The target was an HTH cro/C1-type domain-containing protein.

Target sequence: MQKPALTGQGSAPSDGQVTILPPDPDLTALRVVLARLRAERGWTFDELADHSGLARRTLIDLEHGRTTGSVTTWHTLAHTFDVPIEHFLSALCDDHTPPGTTTA

Starting minibinder sequence: SNDLDVFRELRRSLEEFRRRFPGEERIYRRMMRRHDELERETMELIRSPGPDFDREFDNLIDAADNQKSLFNIAAYDAERRARQ

Folding the sequences together gives this model.
Amino acid sequence: MQKPALTGQGSAPSDGQVTILPPDPDLTALRVVLARLRAERGWTFDELADHSGLARRTLIDLEHGRTTGSVTTWHTLAHTFDVPIEHFLSALCDDHTPPGTTTA
Amino acid sequence: SNDLDVFRELRRSLEEFRRRFPGEERIYRRMMRRHDELERETMELIRSPGPDFDREFDNLIDAADNQKSLFNIAAYDAERRARQ
Repeated sequence: MQKPALTGQGSAPSDGQVTILPPDPDLTALRVVLARLRAERGWTFDELADHSGLARRTLIDLEHGRTTGSVTTWHTLAHTFDVPIEHFLSALCDDHTPPGTTTA
Repeated sequence: SNDLDVFRELRRSLEEFRRRFPGEERIYRRMMRRHDELERETMELIRSPGPDFDREFDNLIDAADNQKSLFNIAAYDAERRARQ
């Protein structure tokens, strides 16, 4: 219904949502977080597979964007890298304002 | 699902990166050089296979898959620099 641009010509809404659909997740950012963590550890795909119990092909497909991965997959990866699952999930909002932030 | 598809896919991606980010020529040249080295080594192995072919081939394809992941990081970073 309402967006900041209800009154404005010449600007798109920047952080307001009025009668618009939620933004798409930034899946590129998500897979970059995964690839960067693996690079920081110095792990090959085989080593990540050994540490996570996920198949090597699955990990390659995740990093290359051929699959998105399930909630179970990201839970497993968070434990494997010993990071909060929020480390992955917050990436989904890298190109837009995350929900649940109260405007000051 | 050909194992060699990673080389075609990465080359296409690198050429698109060059068009989208002309200011990132140094990254393009470095990554294309590494891509060409891996592809060349892989093709030489195929032409002259030895007793360790399966292991050596898997290692080269793994390196190519890793290079594509490194490219994806670099492309993401270049896109963010362009937005700033």

All structures and effects on binding here were computed, and none was tested by experiment.

The first design carried the edit N72Q in the binder's third helix, where N72 hydrogen-bonded to the backbone of the target's E63. Predicted affinity decreased, so the starting sequence remained the baseline, the best design so far. Q72 kept that bond and also lay against the target's H64, which gained a hydrogen bond from the binder's S69. These added contacts did not explain the loss.

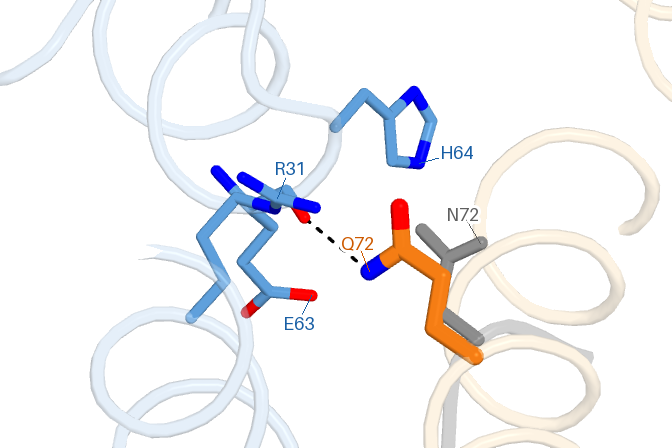
N72Q near the target's E63 and H64, with the old side chain in gray, the new one in orange and target residues in blue. In every panel, a dashed line is a polar contact in that particular model; the discussion ignores those that don't recur across predictions.

One position along, I73W replaced an isoleucine that rested against the target's A35 and R36. Predicted affinity was far lower than the baseline's. The binder could not be placed reliably on the target, so there were no new contacts to read. Probably the large indole ring needed more room than this patch of the target's helix offered.

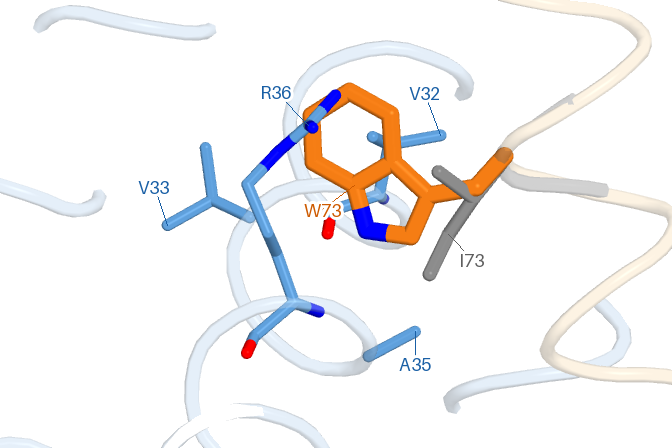
I73W laid onto the baseline's pose, beside the target's V32, A35 and R36.

Near the end of the third helix, R80P changed an arginine that formed a salt bridge with the target's D94. This edit was expected to hurt binding badly, and it yielded no dependable model of the complex. Proline lacks the backbone hydrogen that a helix uses for bonding, so it may have distorted the last turns as well as removing the charge.

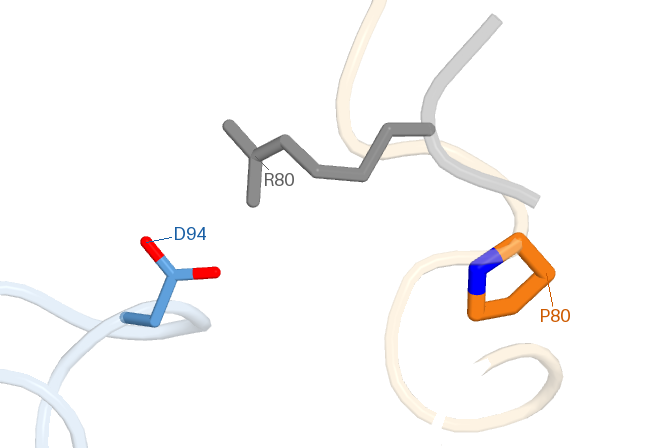
R80P laid onto the baseline's pose, with the target's D94.

With I73V we came back to the isoleucine lying on the target's A35 and R36. Predicted affinity was essentially unchanged, and the baseline kept I73. The valine leaned on the target's V32 instead. A compact, branched hydrophobic side chain apparently could lose a carbon here and still find a surface to cover.

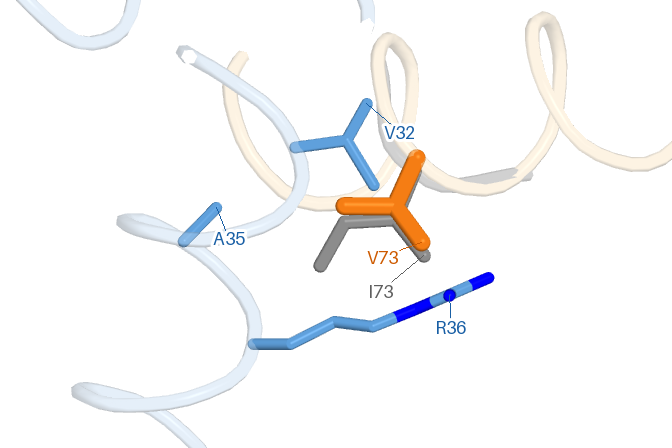
I73V among the target's V32, A35 and R36.

Next, D65K reversed a charge in the third helix. The binder's D65 touched the target's F45, I60 and H64, made a backbone hydrogen bond to H64, and formed a salt bridge with the target's R56. The design was inferior by the score. K65 preserved the contacts with I60 and H64, and the binder's S69 gained a hydrogen bond to H64, but the contact with F45 disappeared and a positive charge now sat near R56. Repulsion and poorer packing were both plausible causes.

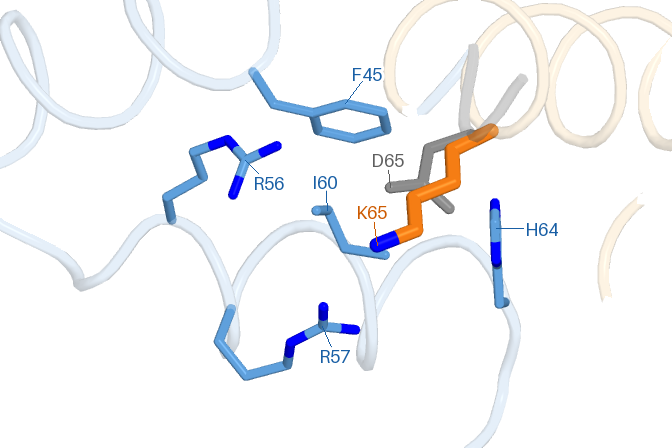
D65K with the target's F45, R56, I60 and H64.

At the binder's C-terminal tip, R83Y replaced an arginine that only grazed the target's D95. Predicted affinity stayed about level, and the edit was not kept. Y83 found no lasting partner on the target, which suggested that this position lay outside the working interface.

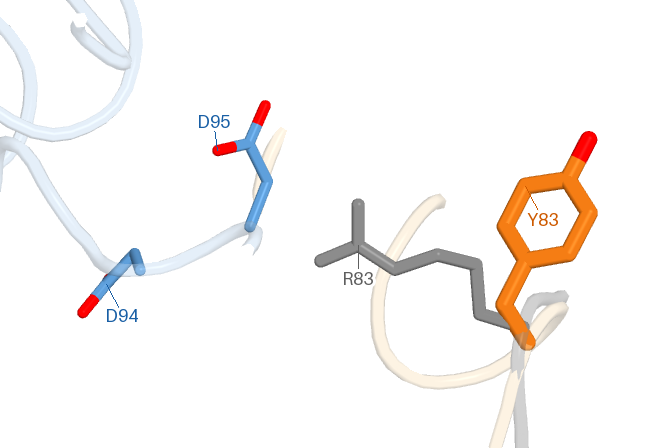
R83Y near the target's D94 and D95.

The same exchange was then made a turn earlier, as R80Y, at the arginine paired with the target's D94. Here predicted affinity decreased sharply. No trustworthy bound arrangement emerged. Losing the salt bridge may have contributed, but so may the arrival of a bulky ring, and this design could not separate the two.

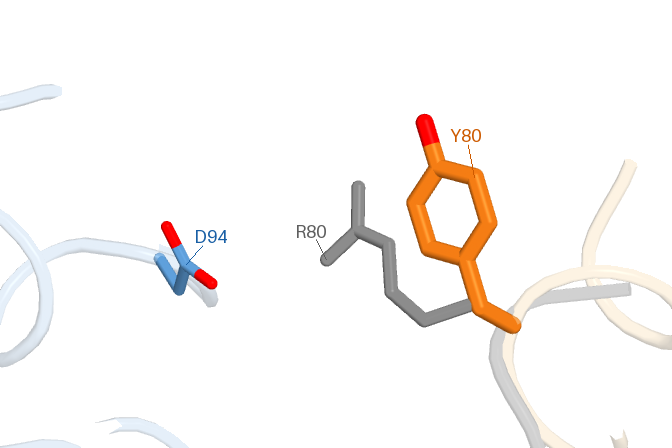
R80Y and the target's D94.

In the middle of the third helix, S69N altered a serine that hydrogen-bonded to the target's E63. By the score, this design was far inferior to the baseline, and its position on the target was uncertain. Asparagine can also form hydrogen bonds, so polarity alone seemed insufficient. The site probably depended on the size and reach of the serine hydroxyl.

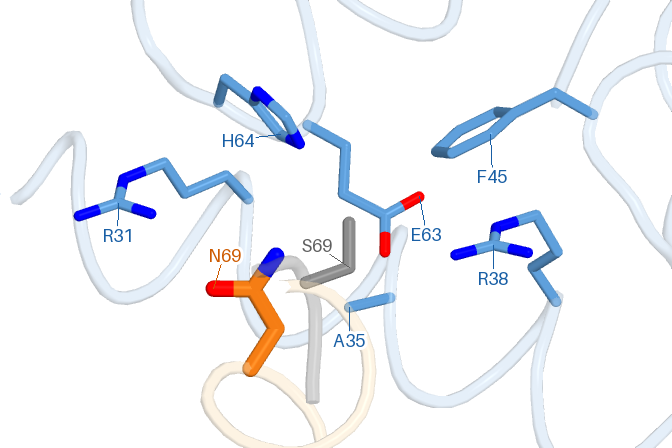
S69N with the target's R38, F45, E63 and H64.

The opposite exchange, N66S, shortened a residue on the same helix that hydrogen-bonded to the target's R38. Predicted affinity increased, and this design became the baseline. S66 still bonded to R38, while the binder's D62 gained contacts with the target's T44 and F45, including a hydrogen bond to the F45 backbone. The smaller side chain may have let this stretch of helix settle closer, so that the benefit appeared a turn away from the edit.

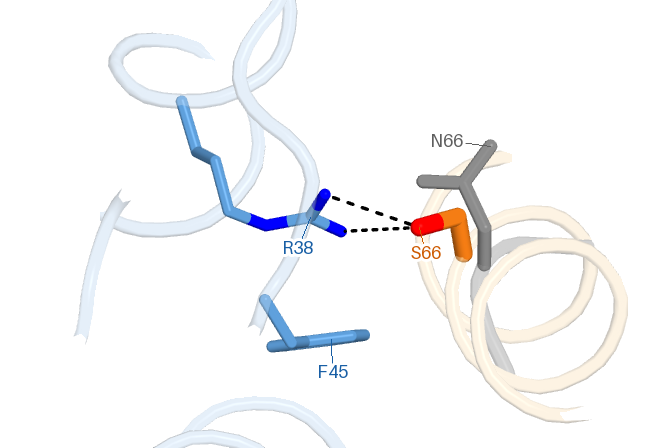
N66S beside the target's R38 and F45.

With S66 in place, Y76R replaced a third-helix tyrosine that covered the target's A29 and V32 and hydrogen-bonded to its D94. Predicted affinity was much lower, and the edit was dropped. The complex could not be modeled with confidence. Arginine might in principle have paired with D94, but it was probably a poor substitute for a flat ring over two nonpolar side chains.

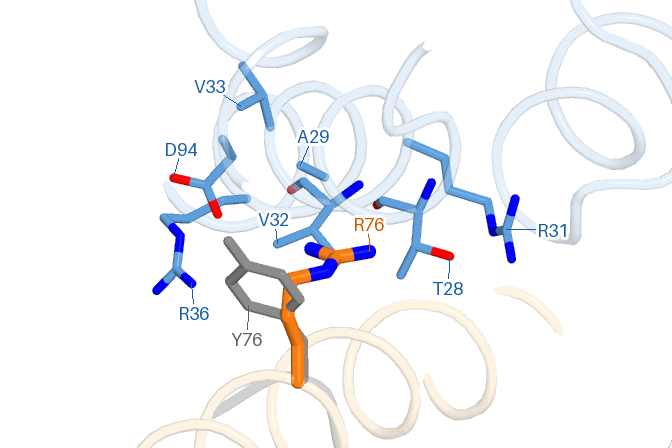
Y76R laid onto the baseline's pose, with the target's A29, V32 and D94.

Then came K68M, at a third-helix lysine that lay against the target's H64. This edit was expected to help, and it joined N66S in the baseline. M68 kept the H64 contact, and E9, in the binder's first helix, regained a salt bridge with the target's R66 that had been present at the start. In that starting model, K68 had also sat close to R66. Methionine likely preserved the packing while removing a positive charge from the arginine's neighborhood.

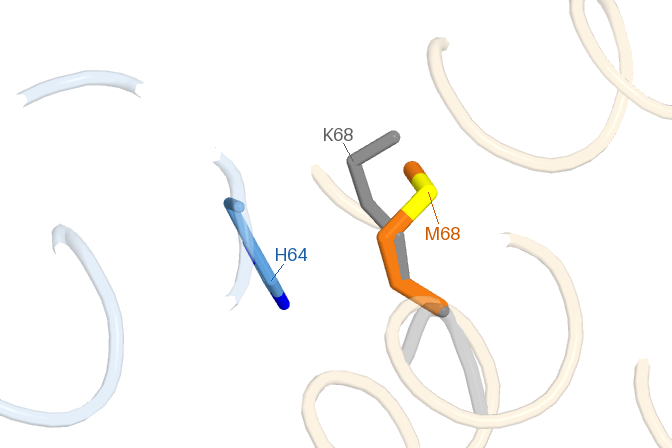
K68M next to the target's H64.

The following design, I73F, put phenylalanine in place of the isoleucine contacting the target's A35 and R36. A large decrease in predicted affinity followed, with no convincing placement of the binder, and I73 stayed. Both aromatic replacements had now fared badly while valine had been tolerated, which pointed to a limit on size.

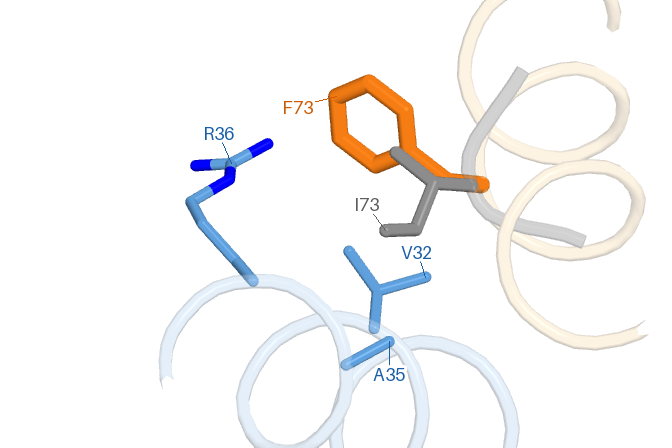
I73F with the target's V32, A35 and R36.

R80N changed an arginine that, in the current baseline, only brushed the target's D94. Predicted affinity hardly moved, and R80 was retained. N80 made no persistent contact with the target. A positive charge thus seemed dispensable here, and the earlier losses may have owed more to proline and tyrosine themselves, although those edits had been made on a different baseline.

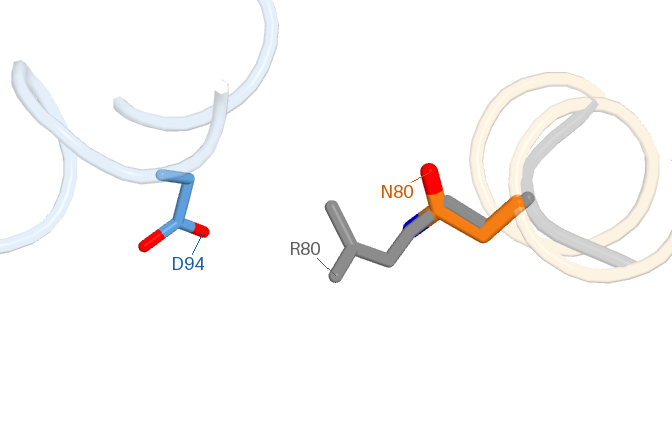
R80N near the target's D94.

S69A removed the hydroxyl through which the binder's serine bonded to the target's E63. It was expected to hurt greatly and was set aside. No reliable complex was available to inspect. Since alanine should fit wherever serine does and suits a helix well, the missing hydrogen bond was the likely cause. Together with S69N, this argued for a side chain both small and able to make that bond.

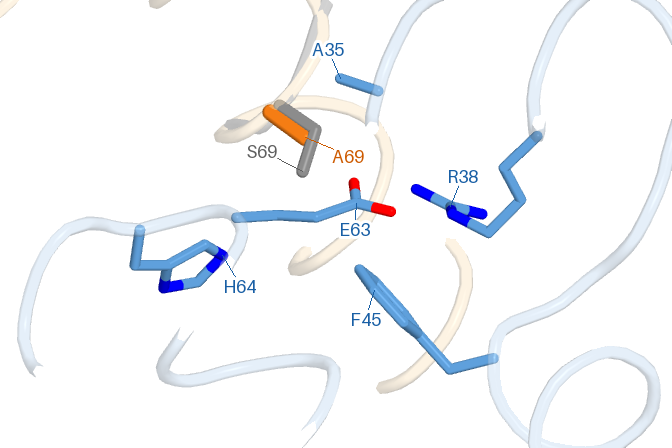
S69A among the target's A35, R38, E63 and H64.

D65N neutralized the aspartate that sat against the target's F45, I60 and H64 and made a backbone hydrogen bond to H64. In this baseline, it had no salt bridge with the target's R56. The design was superior by the score, and the edit was carried forward. N65 kept all the aspartate's contacts, and the binder's S69 added a hydrogen bond to H64. Shielding an unpaired charge from water is costly, so a neutral residue of nearly the same shape probably suited this largely nonpolar patch better.

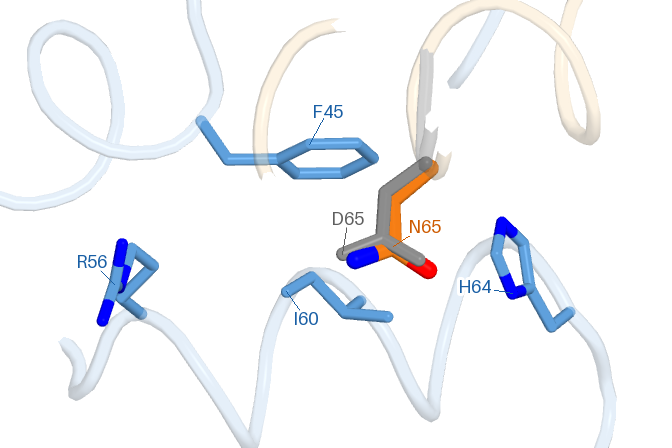
D65N with the target's F45, R56, I60 and H64.

N65W then enlarged that asparagine, which had its backbone bond to the target's H64 and its side chain against the target's F45, I60 and H64. Predicted affinity was lower, so N65 remained. W65 made the same set of contacts, and the binder's D58 gained packing and a salt bridge with the target's R56. The contacts did not account for the decrease, though fitting in so large a ring may have carried a cost.

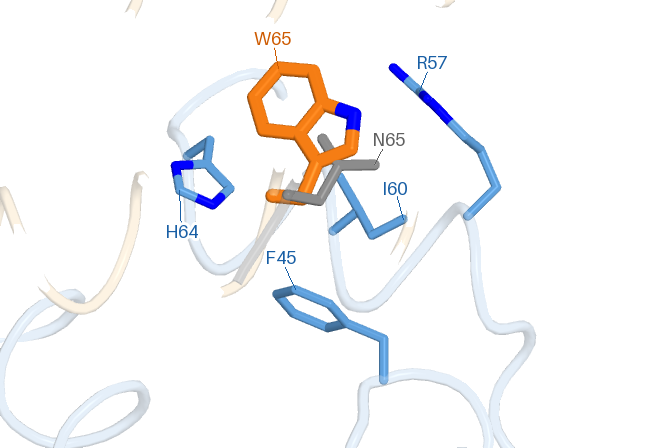
N65W beside the target's F45, R57, I60 and H64.

The best design overall combined N66S, K68M and D65N. Its interface was modeled with confidence, and its predicted affinity was far higher than that of the starting binder.

Final sequence: SNDLDVFRELRRSLEEFRRRFPGEERIYRRMMRRHDELERETMELIRSPGPDFDREFDNLIDAANSQMSLFNIAAYDAERRARQ

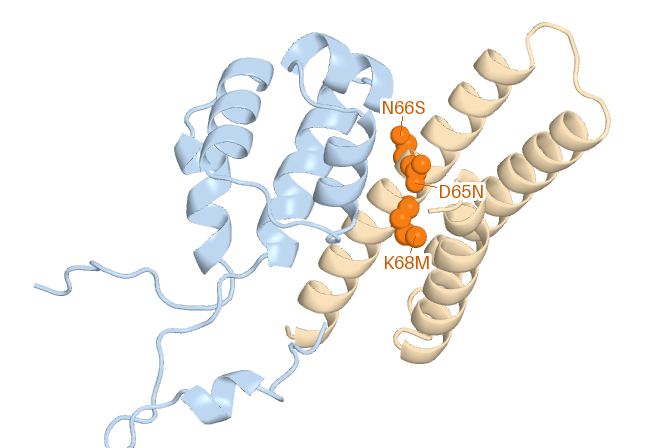
The whole final complex, with the target in pale blue, the binder in pale orange and the side chains changed by D65N, N66S and K68M as orange spheres.

So what did this target want from a binder? The predictions favored an interface carried by the third helix. On the binder, that meant a modest, neutral N65 against the target's F45, I60 and H64, a small S66 bonding to the target's R38, and an uncharged M68 on H64. It also meant keeping the hydroxyl of S69 for the target's E63 and H64, a compact isoleucine or valine at position 73, and the ring of Y76 over the target's T28, A29 and V32, with its hydroxyl reaching the target's D94. Around these, the binder's E9 and D77 paired with the target's R66 and R36, respectively, and its D62 bonded to the backbone of the target's F45 and D46, although no edit tested those acidic residues.

The predictions disfavored aromatic rings at binder position 73, asparagine or alanine at 69, arginine at 76, lysine or tryptophan at 65, glutamine at 72, and proline or tyrosine at 80. Extra contacts alone were no guarantee of improvement. The predicted gains came from edits that kept a residue's existing contacts while trimming its size or removing an unpaired charge.